Researcher: The surface our minibinder covers is a patch of strands, helices and loops on antibiotic biosynthesis monooxygenase from Thermodesulfobacteriota.

The target, possibly a single domain, is: MWIEAITVRTARLGQCVQLLEDMAAFREQGAIAGPLWFACYRNLEVENEICVHLAWKAEFQVMARTDCGLLIARRFARHGLVHHTLWKQTAYTCFK

The starting binder is: DDDEFDLSPKELVLLLKSFLKDYSSDASLKSKFDNADVDSMSEKEAKKFLRKFKKGIKDALKEFFEKYNVEYELQDNFLKNFDKLID

Folding the sequences together gives this model.
Amino acid sequence: MWIEAITVRTARLGQCVQLLEDMAAFREQGAIAGPLWFACYRNLEVENEICVHLAWKAEFQVMARTDCGLLIARRFARHGLVHHTLWKQTAYTCFK
Amino acid sequence: DDDEFDLSPKELVLLLKSFLKDYSSDASLKSKFDNADVDSMSEKEAKKFLRKFKKGIKDALKEFFEKYNVEYELQDNFLKNFDKLID
Repeated sequence: MWIEAITVRTARLGQCVQLLEDMAAFREQGAIAGPLWFACYRNLEVENEICVHLAWKAEFQVMARTDCGLLIARRFARHGLVHHTLWKQTAYTCFK
Repeated sequence: DDDEFDLSPKELVLLLKSFLKDYSSDASLKSKFDNADVDSMSEKEAKKFLRKFKKGIKDALKEFFEKYNVEYELQDNFLKNFDKLID
């Protein structure tokens, strides 16, 4: 499994709230296709920052940012500064 | 076509106030933004403030873009919108 992470820092908290609502609307409409799942996060230390993780199958070998991730990044970029990173899972440990 | 900001000049000052704290090595620029009272600024005053520090802001943005290997199209779009906003 690998993770595509899209992070935005906005001017105001309300803009982050709106972007999280947009992500929920994408989920409800089935507008996001391809990843195994996605998850949205608020930065607990920086209230005007959110991150979206898109999870992809390990056999889906991606050498560049995905179309899905670029769509989200472009939407987020309207409200702030975005960075967009790719992470390969190297280990997994589950603690009960 | 480039995507337009949904940010006013005052909102951009607020964003940069938060951003420069974490991502700029320029202590003078950080201090200028830390001391800015954005709530008391008009949009015109915010534009003027952004123009005044334009070079320092772009230097900080370049530092951030390099650190995170931000896609050139996202960099270019942000800088174009920044220039339009403060014009």

Modeller: All structures and effects here come from prediction, and real binding may differ.

Researcher: The first trial changes the binder with D3S in the opening loop, and L61Y and Y68F in helix 3. What happens?

Modeller: The set is expected to hurt. S3 only skims the target, while Y61 still meets the target's L81 and F68 its H83. These contacts hardly change and don't explain the loss, so the starting design remains the current lead.

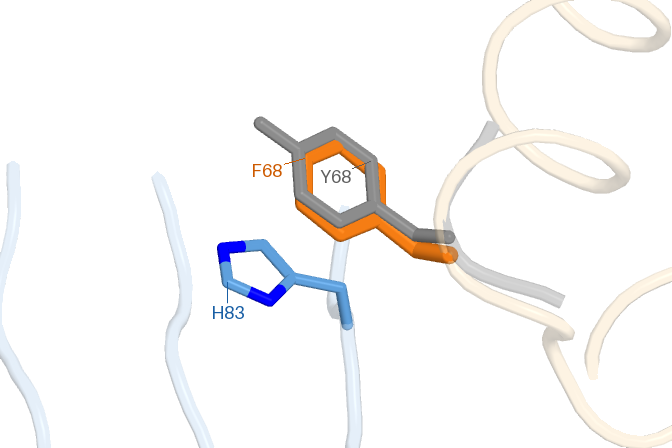
Y68F beside target H83, with the old side chain gray, the new one orange and target residues blue. These views use one predicted model apiece and draw its polar contacts as dashes; the text follows the consensus of the predictions, so the two can differ.

Researcher: What about the loop mutations F5N and E71P?

Modeller: The predicted effect is negative. N5 gains contact with the target's R78, but proline at 71 gives up the salt bridge to target R65 and the contact with target L70. Losing that charge pair plausibly outweighs the gain.

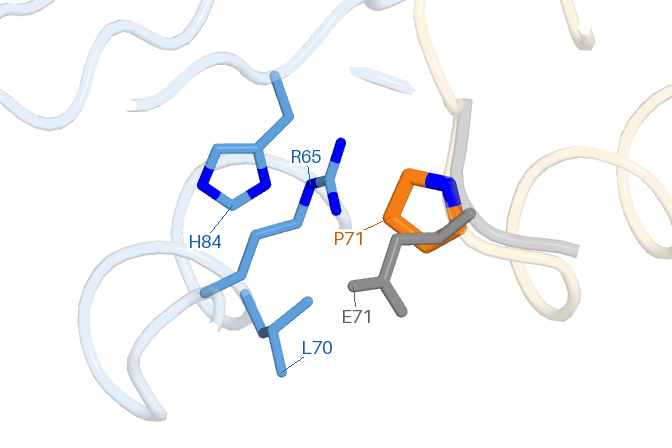
E71P with target R65, L70 and H84.

Researcher: And L15I and S18E in helix 1, with V70F in a loop?

Modeller: Predicted affinity falls sharply. I15 keeps the target's A11 and G80 but loses its R9 and T10. S18 hydrogen-bonds to target R9 and N48, whereas E18 hardly reaches R9 despite its opposite charge. F70 trades target H83 for V82. The looser fit of helix 1 is a likely cause.

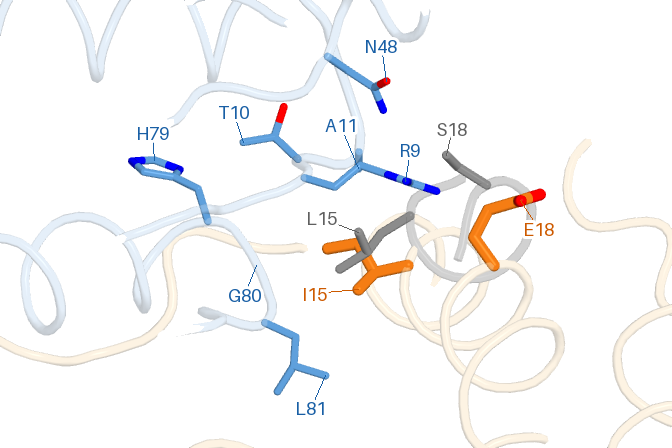
L15I and S18E near target R9, T10, A11, N48 and G80.

Researcher: How does E4W fare with L74F and F78H in helix 4?

Modeller: They are predicted to be damaging. W4 gains the target's A77, F74 stays against its A73, and H78 against its L81. However, binder D6 loses target H79, and binder L15 loses target G80. Histidine may also be too polar a partner for leucine.

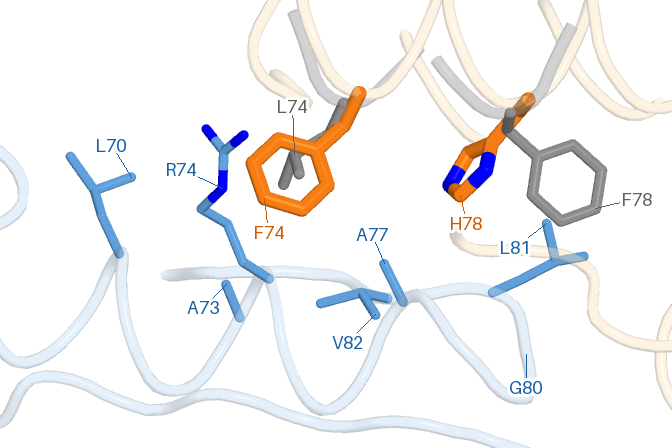
L74F and F78H near target A73, A77 and L81.

Researcher: What do E71D and F78L do?

Modeller: Predicted binding is reduced. The shorter D71 keeps the salt bridge with the target's R65 but no longer reaches its L70. L78 still touches target L81, with a smaller side chain. A new bridge from binder D3 to target R74 apparently cannot compensate.

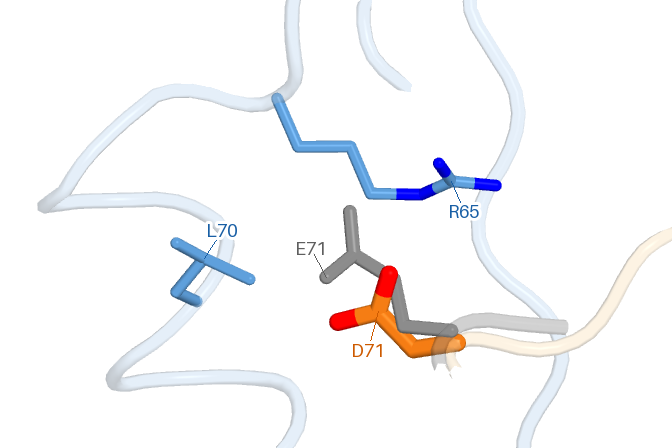
E71D with target R65 and L70.

Researcher: Next is L14R in helix 1, with F78V.

Modeller: That pair is expected to hurt badly. L14 lies against the target's R12, whereas R14 leaves it, perhaps through charge repulsion. V78 scarcely reaches target L81, so both positions lose packing.

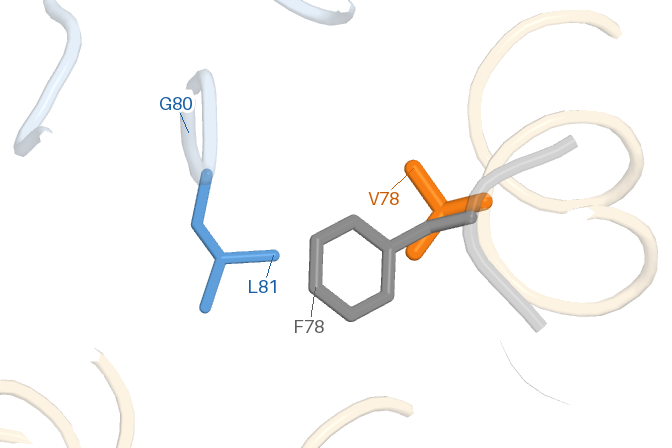
F78V with target G80 and L81.

Researcher: What follows from E11R in helix 1 and N69Q in a loop?

Modeller: Predicted affinity falls. E11 forms a salt bridge with the target's R12 and a hydrogen bond to its Q15. Arginine loses both and puts positive charge beside R12. Q69 preserves the backbone hydrogen bond to target R65, making the charge reversal the likelier cause.

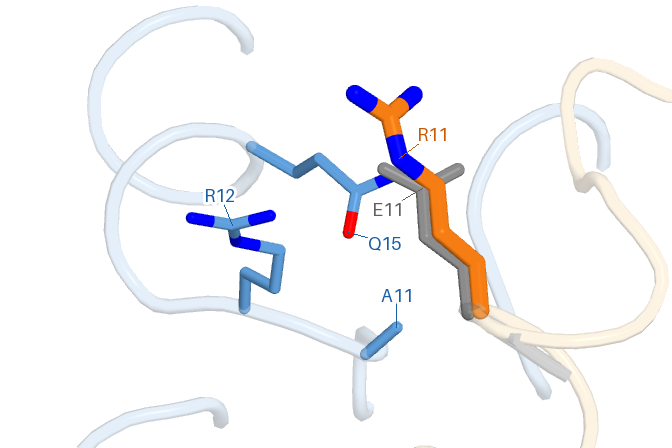
E11R with target A11, R12 and Q15.

Researcher: And if N69Q comes with S18V?

Modeller: The predicted effect is strongly negative. Valine rests against the target's R9 but has no hydroxyl, and the hydrogen bonds to R9 and target N48 disappear. Q69 also loses its bond to target R65 here. Alongside S18E, this suggests that position 18 suits a small hydrogen-bonding side chain.

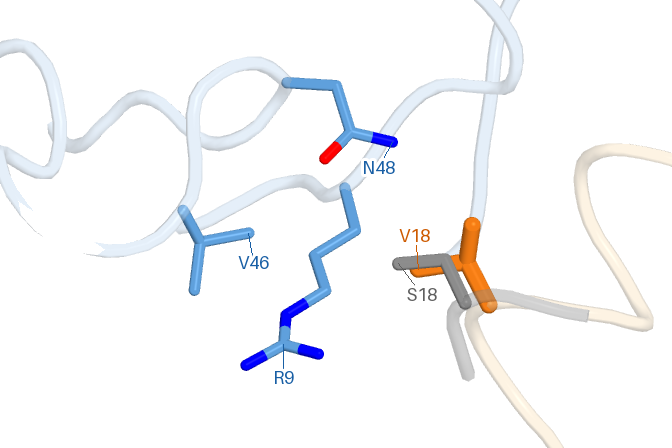
S18V with target R9, V46 and N48.

Researcher: How about L61K in helix 3 and E73D in helix 4?

Modeller: Predicted binding is greatly reduced. K61 still contacts the target's L81, but brings charge to a hydrophobic spot. D73, one carbon shorter than glutamate, loses the salt bridge to target R74. Either could be responsible.

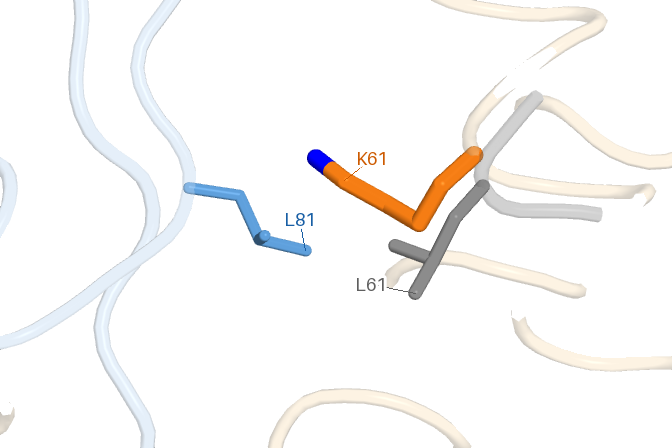
L61K beside target L81.

Researcher: What of L7A in the opening loop and Y23H in helix 1?

Modeller: They are predicted to be tolerated, with no clear change. A7 gives up the target's H79, while position 23 stays peripheral. Binder D6 also leaves H79, but gains a salt bridge to target R12 and a backbone hydrogen bond to target Q15. Gains and losses seem to cancel, and the starting design stays the current lead.

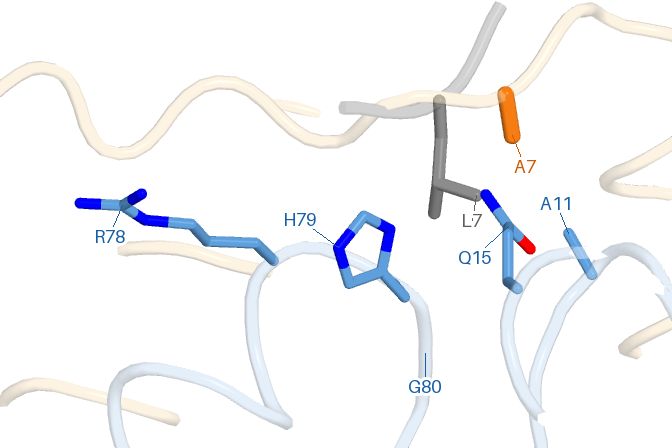
L7A near target A11, Q15 and H79.

Researcher: What happens with D2E and F5L, both in the opening loop?

Modeller: Predicted affinity rises. D2 has no lasting contact, whereas E2 makes a backbone hydrogen bond to the target's R78. L5 settles against that arginine, which F5 only grazes, and binder L15 gains target L81. The loop appears better seated, and both mutations carry forward in the current lead.

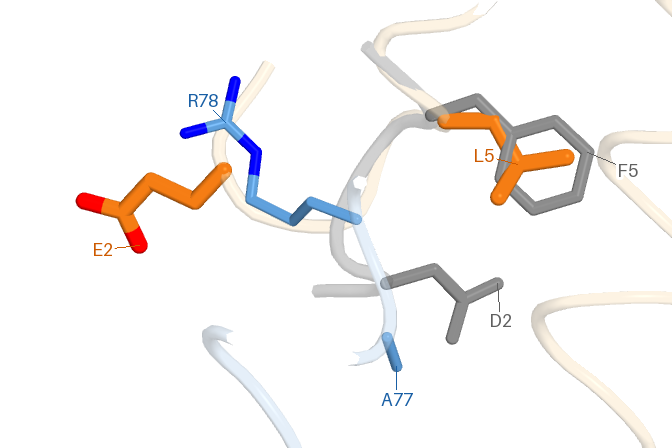
F5L and D2E with target A77 and R78.

Researcher: On that background, what do the loop mutations L7I and E71F do?

Modeller: They are expected to hurt. I7 keeps the target's H79. F71 keeps its L70 but cannot form the salt bridge to its R65, and binder S18 loses target N48. Glutamate probably suits 71 by supplying both charge and reach.

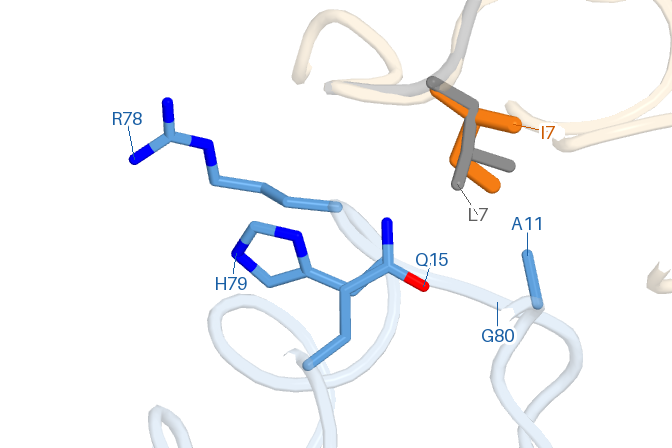
L7I near target A11, R78 and H79.

Researcher: And D1Y and L5E in the opening loop, with L61Y?

Modeller: These are predicted to be severely damaging. Y1 meets the target's R74, E5 bridges to its R78, and Y61 keeps its L81. Yet binder D6 loses both its backbone pairing with R78 and its contact with target H79. The new contacts may come at the cost of displacing the loop.

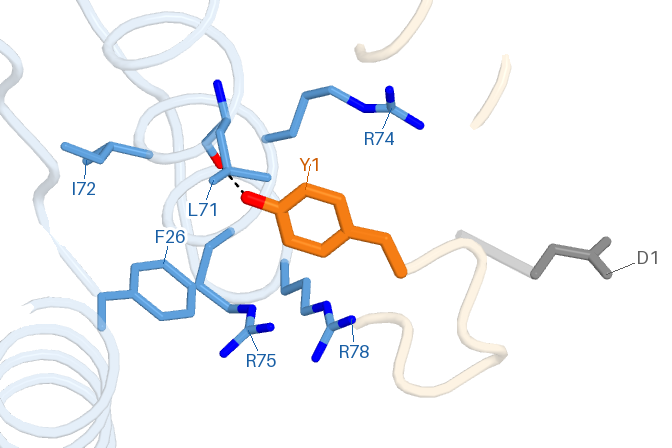
D1Y near target R74, R75 and R78, with the old binder laid onto the new pose.

Researcher: What if L61E accompanies E73D?

Modeller: Predicted affinity drops steeply. E61 all but leaves the target's L81, and D73 again loses its R74. Helix 1 also loses hydrogen bonds to target Q15 and N48. Neither charge seems to suit position 61, though both are tested alongside E73D.

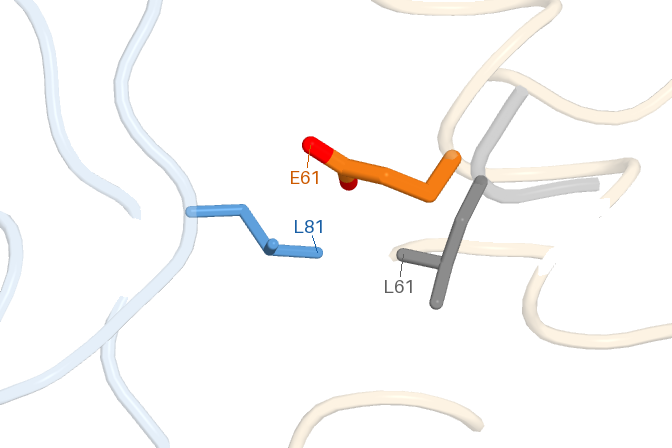
L61E beside target L81.

Researcher: How do Y23W, E73D and F78H fare together?

Modeller: The predicted effect is very negative. W23 makes no persistent contact, and D73 only brushes the target's R74. H78 keeps target L81 and adds a hydrogen bond to the backbone of target V82, but binder F65 loses L81 and binder E71 loses target L70. The new bond seems poor compensation.

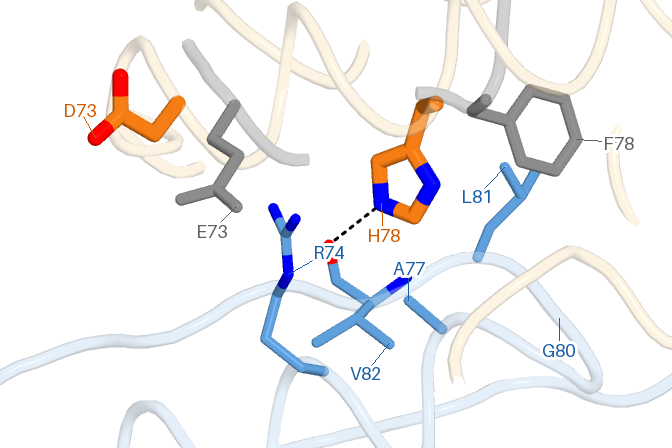
F78H and E73D near target R74, L81 and V82.

Researcher: What about L7A with S31A in helix 2 and E63D in helix 3?

Modeller: The combination is expected to help. A7 releases the target's H79, and binder L5 takes it up. Binder D6 gains a salt bridge and backbone hydrogen bond to target R12, although binder E11 loses target A11 and Q15. Positions 31 and 63 stay off the interface. L5, absent from the earlier L7A trial, may make the difference, but no mutation is isolated. All three join the current lead.

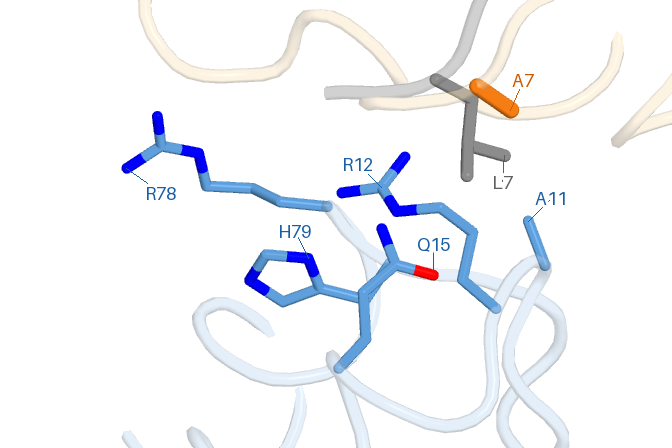
L7A near target A11, R12 and H79.

Researcher: What do E4Q, Y68R and F78I do to that design?

Modeller: Predicted binding is much reduced. Q4 remains marginal. Y68 lies against the target's H83 and makes a backbone hydrogen bond to its R65; arginine loses the bond and most of the packing. I78 retreats from target G80 and L81, and binder F64 and F65 lose contacts too. The aromatic cluster appears to loosen.

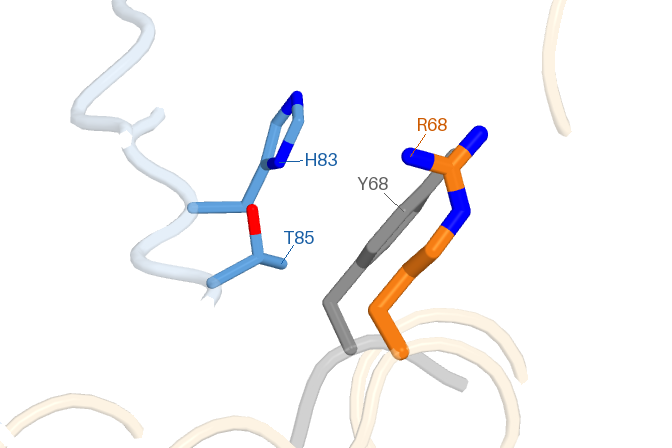
Y68R with target H83 and T85.

Researcher: And Y68N with V70I?

Modeller: Predicted affinity falls. Both residues still touch the target's H83, and N68 hydrogen-bonds to it. However, the backbone bond to target R65 goes, and binder F64 loses target V82. Tyrosine's broad ring may support this region better than a small amide.

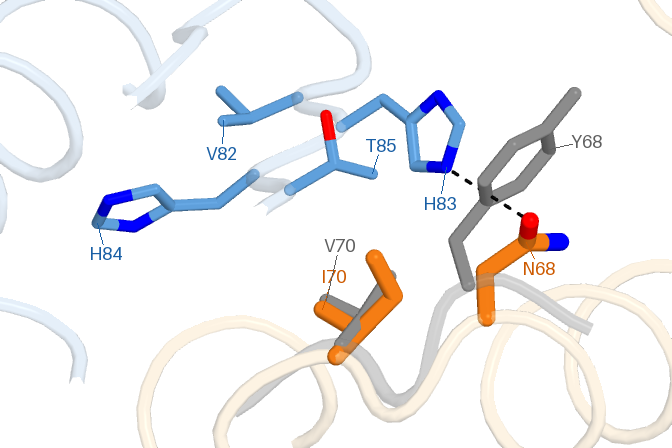
Y68N and V70I with target V82, H83, H84 and T85.

Researcher: Which design is best overall?

Modeller: The one carrying D2E, F5L, L7A, S31A and E63D, with improved predicted binding over the start and a confidently modelled interface.

Its sequence is: DEDELDASPKELVLLLKSFLKDYSSDASLKAKFDNADVDSMSEKEAKKFLRKFKKGIKDALKDFFEKYNVEYELQDNFLKNFDKLID

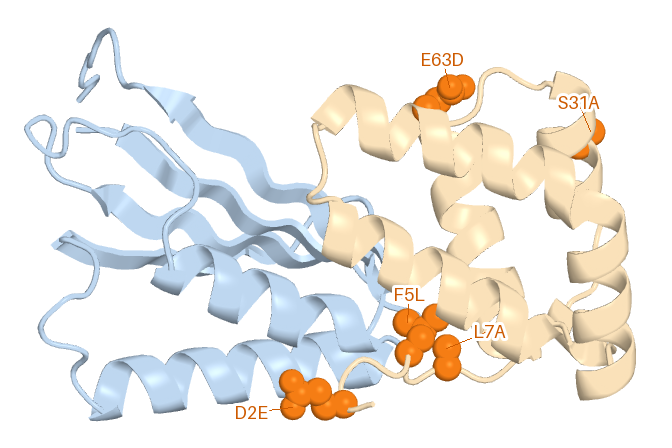
The final complex, with the target pale blue, the binder pale orange and side chains that differ from the start as orange spheres.

Researcher: So what does this target want from a binder?

Modeller: The predictions favor a hydrophobic cover over the target strand running through L81, V82 and H83, supplied by binder F19, L61, F64, F65, Y68, V70 and F78. Around it, they favor acids matched to target arginines: D6 and E11 for R12, D22 for R9, and E71 for R65. Binder L15 and the small, polar S18 also hold target R9, while leucine at 5, alongside alanine at 7, covers target H79.

Since mutations come in groups, individual preferences are inferences. The predictions argue against positive charge near target R12, charge or tyrosine at binder position 61, shortening binder E71 or E73, and replacing S18, Y68 or F78. An added hydrogen bond or salt bridge is not favored when the surrounding fit suffers.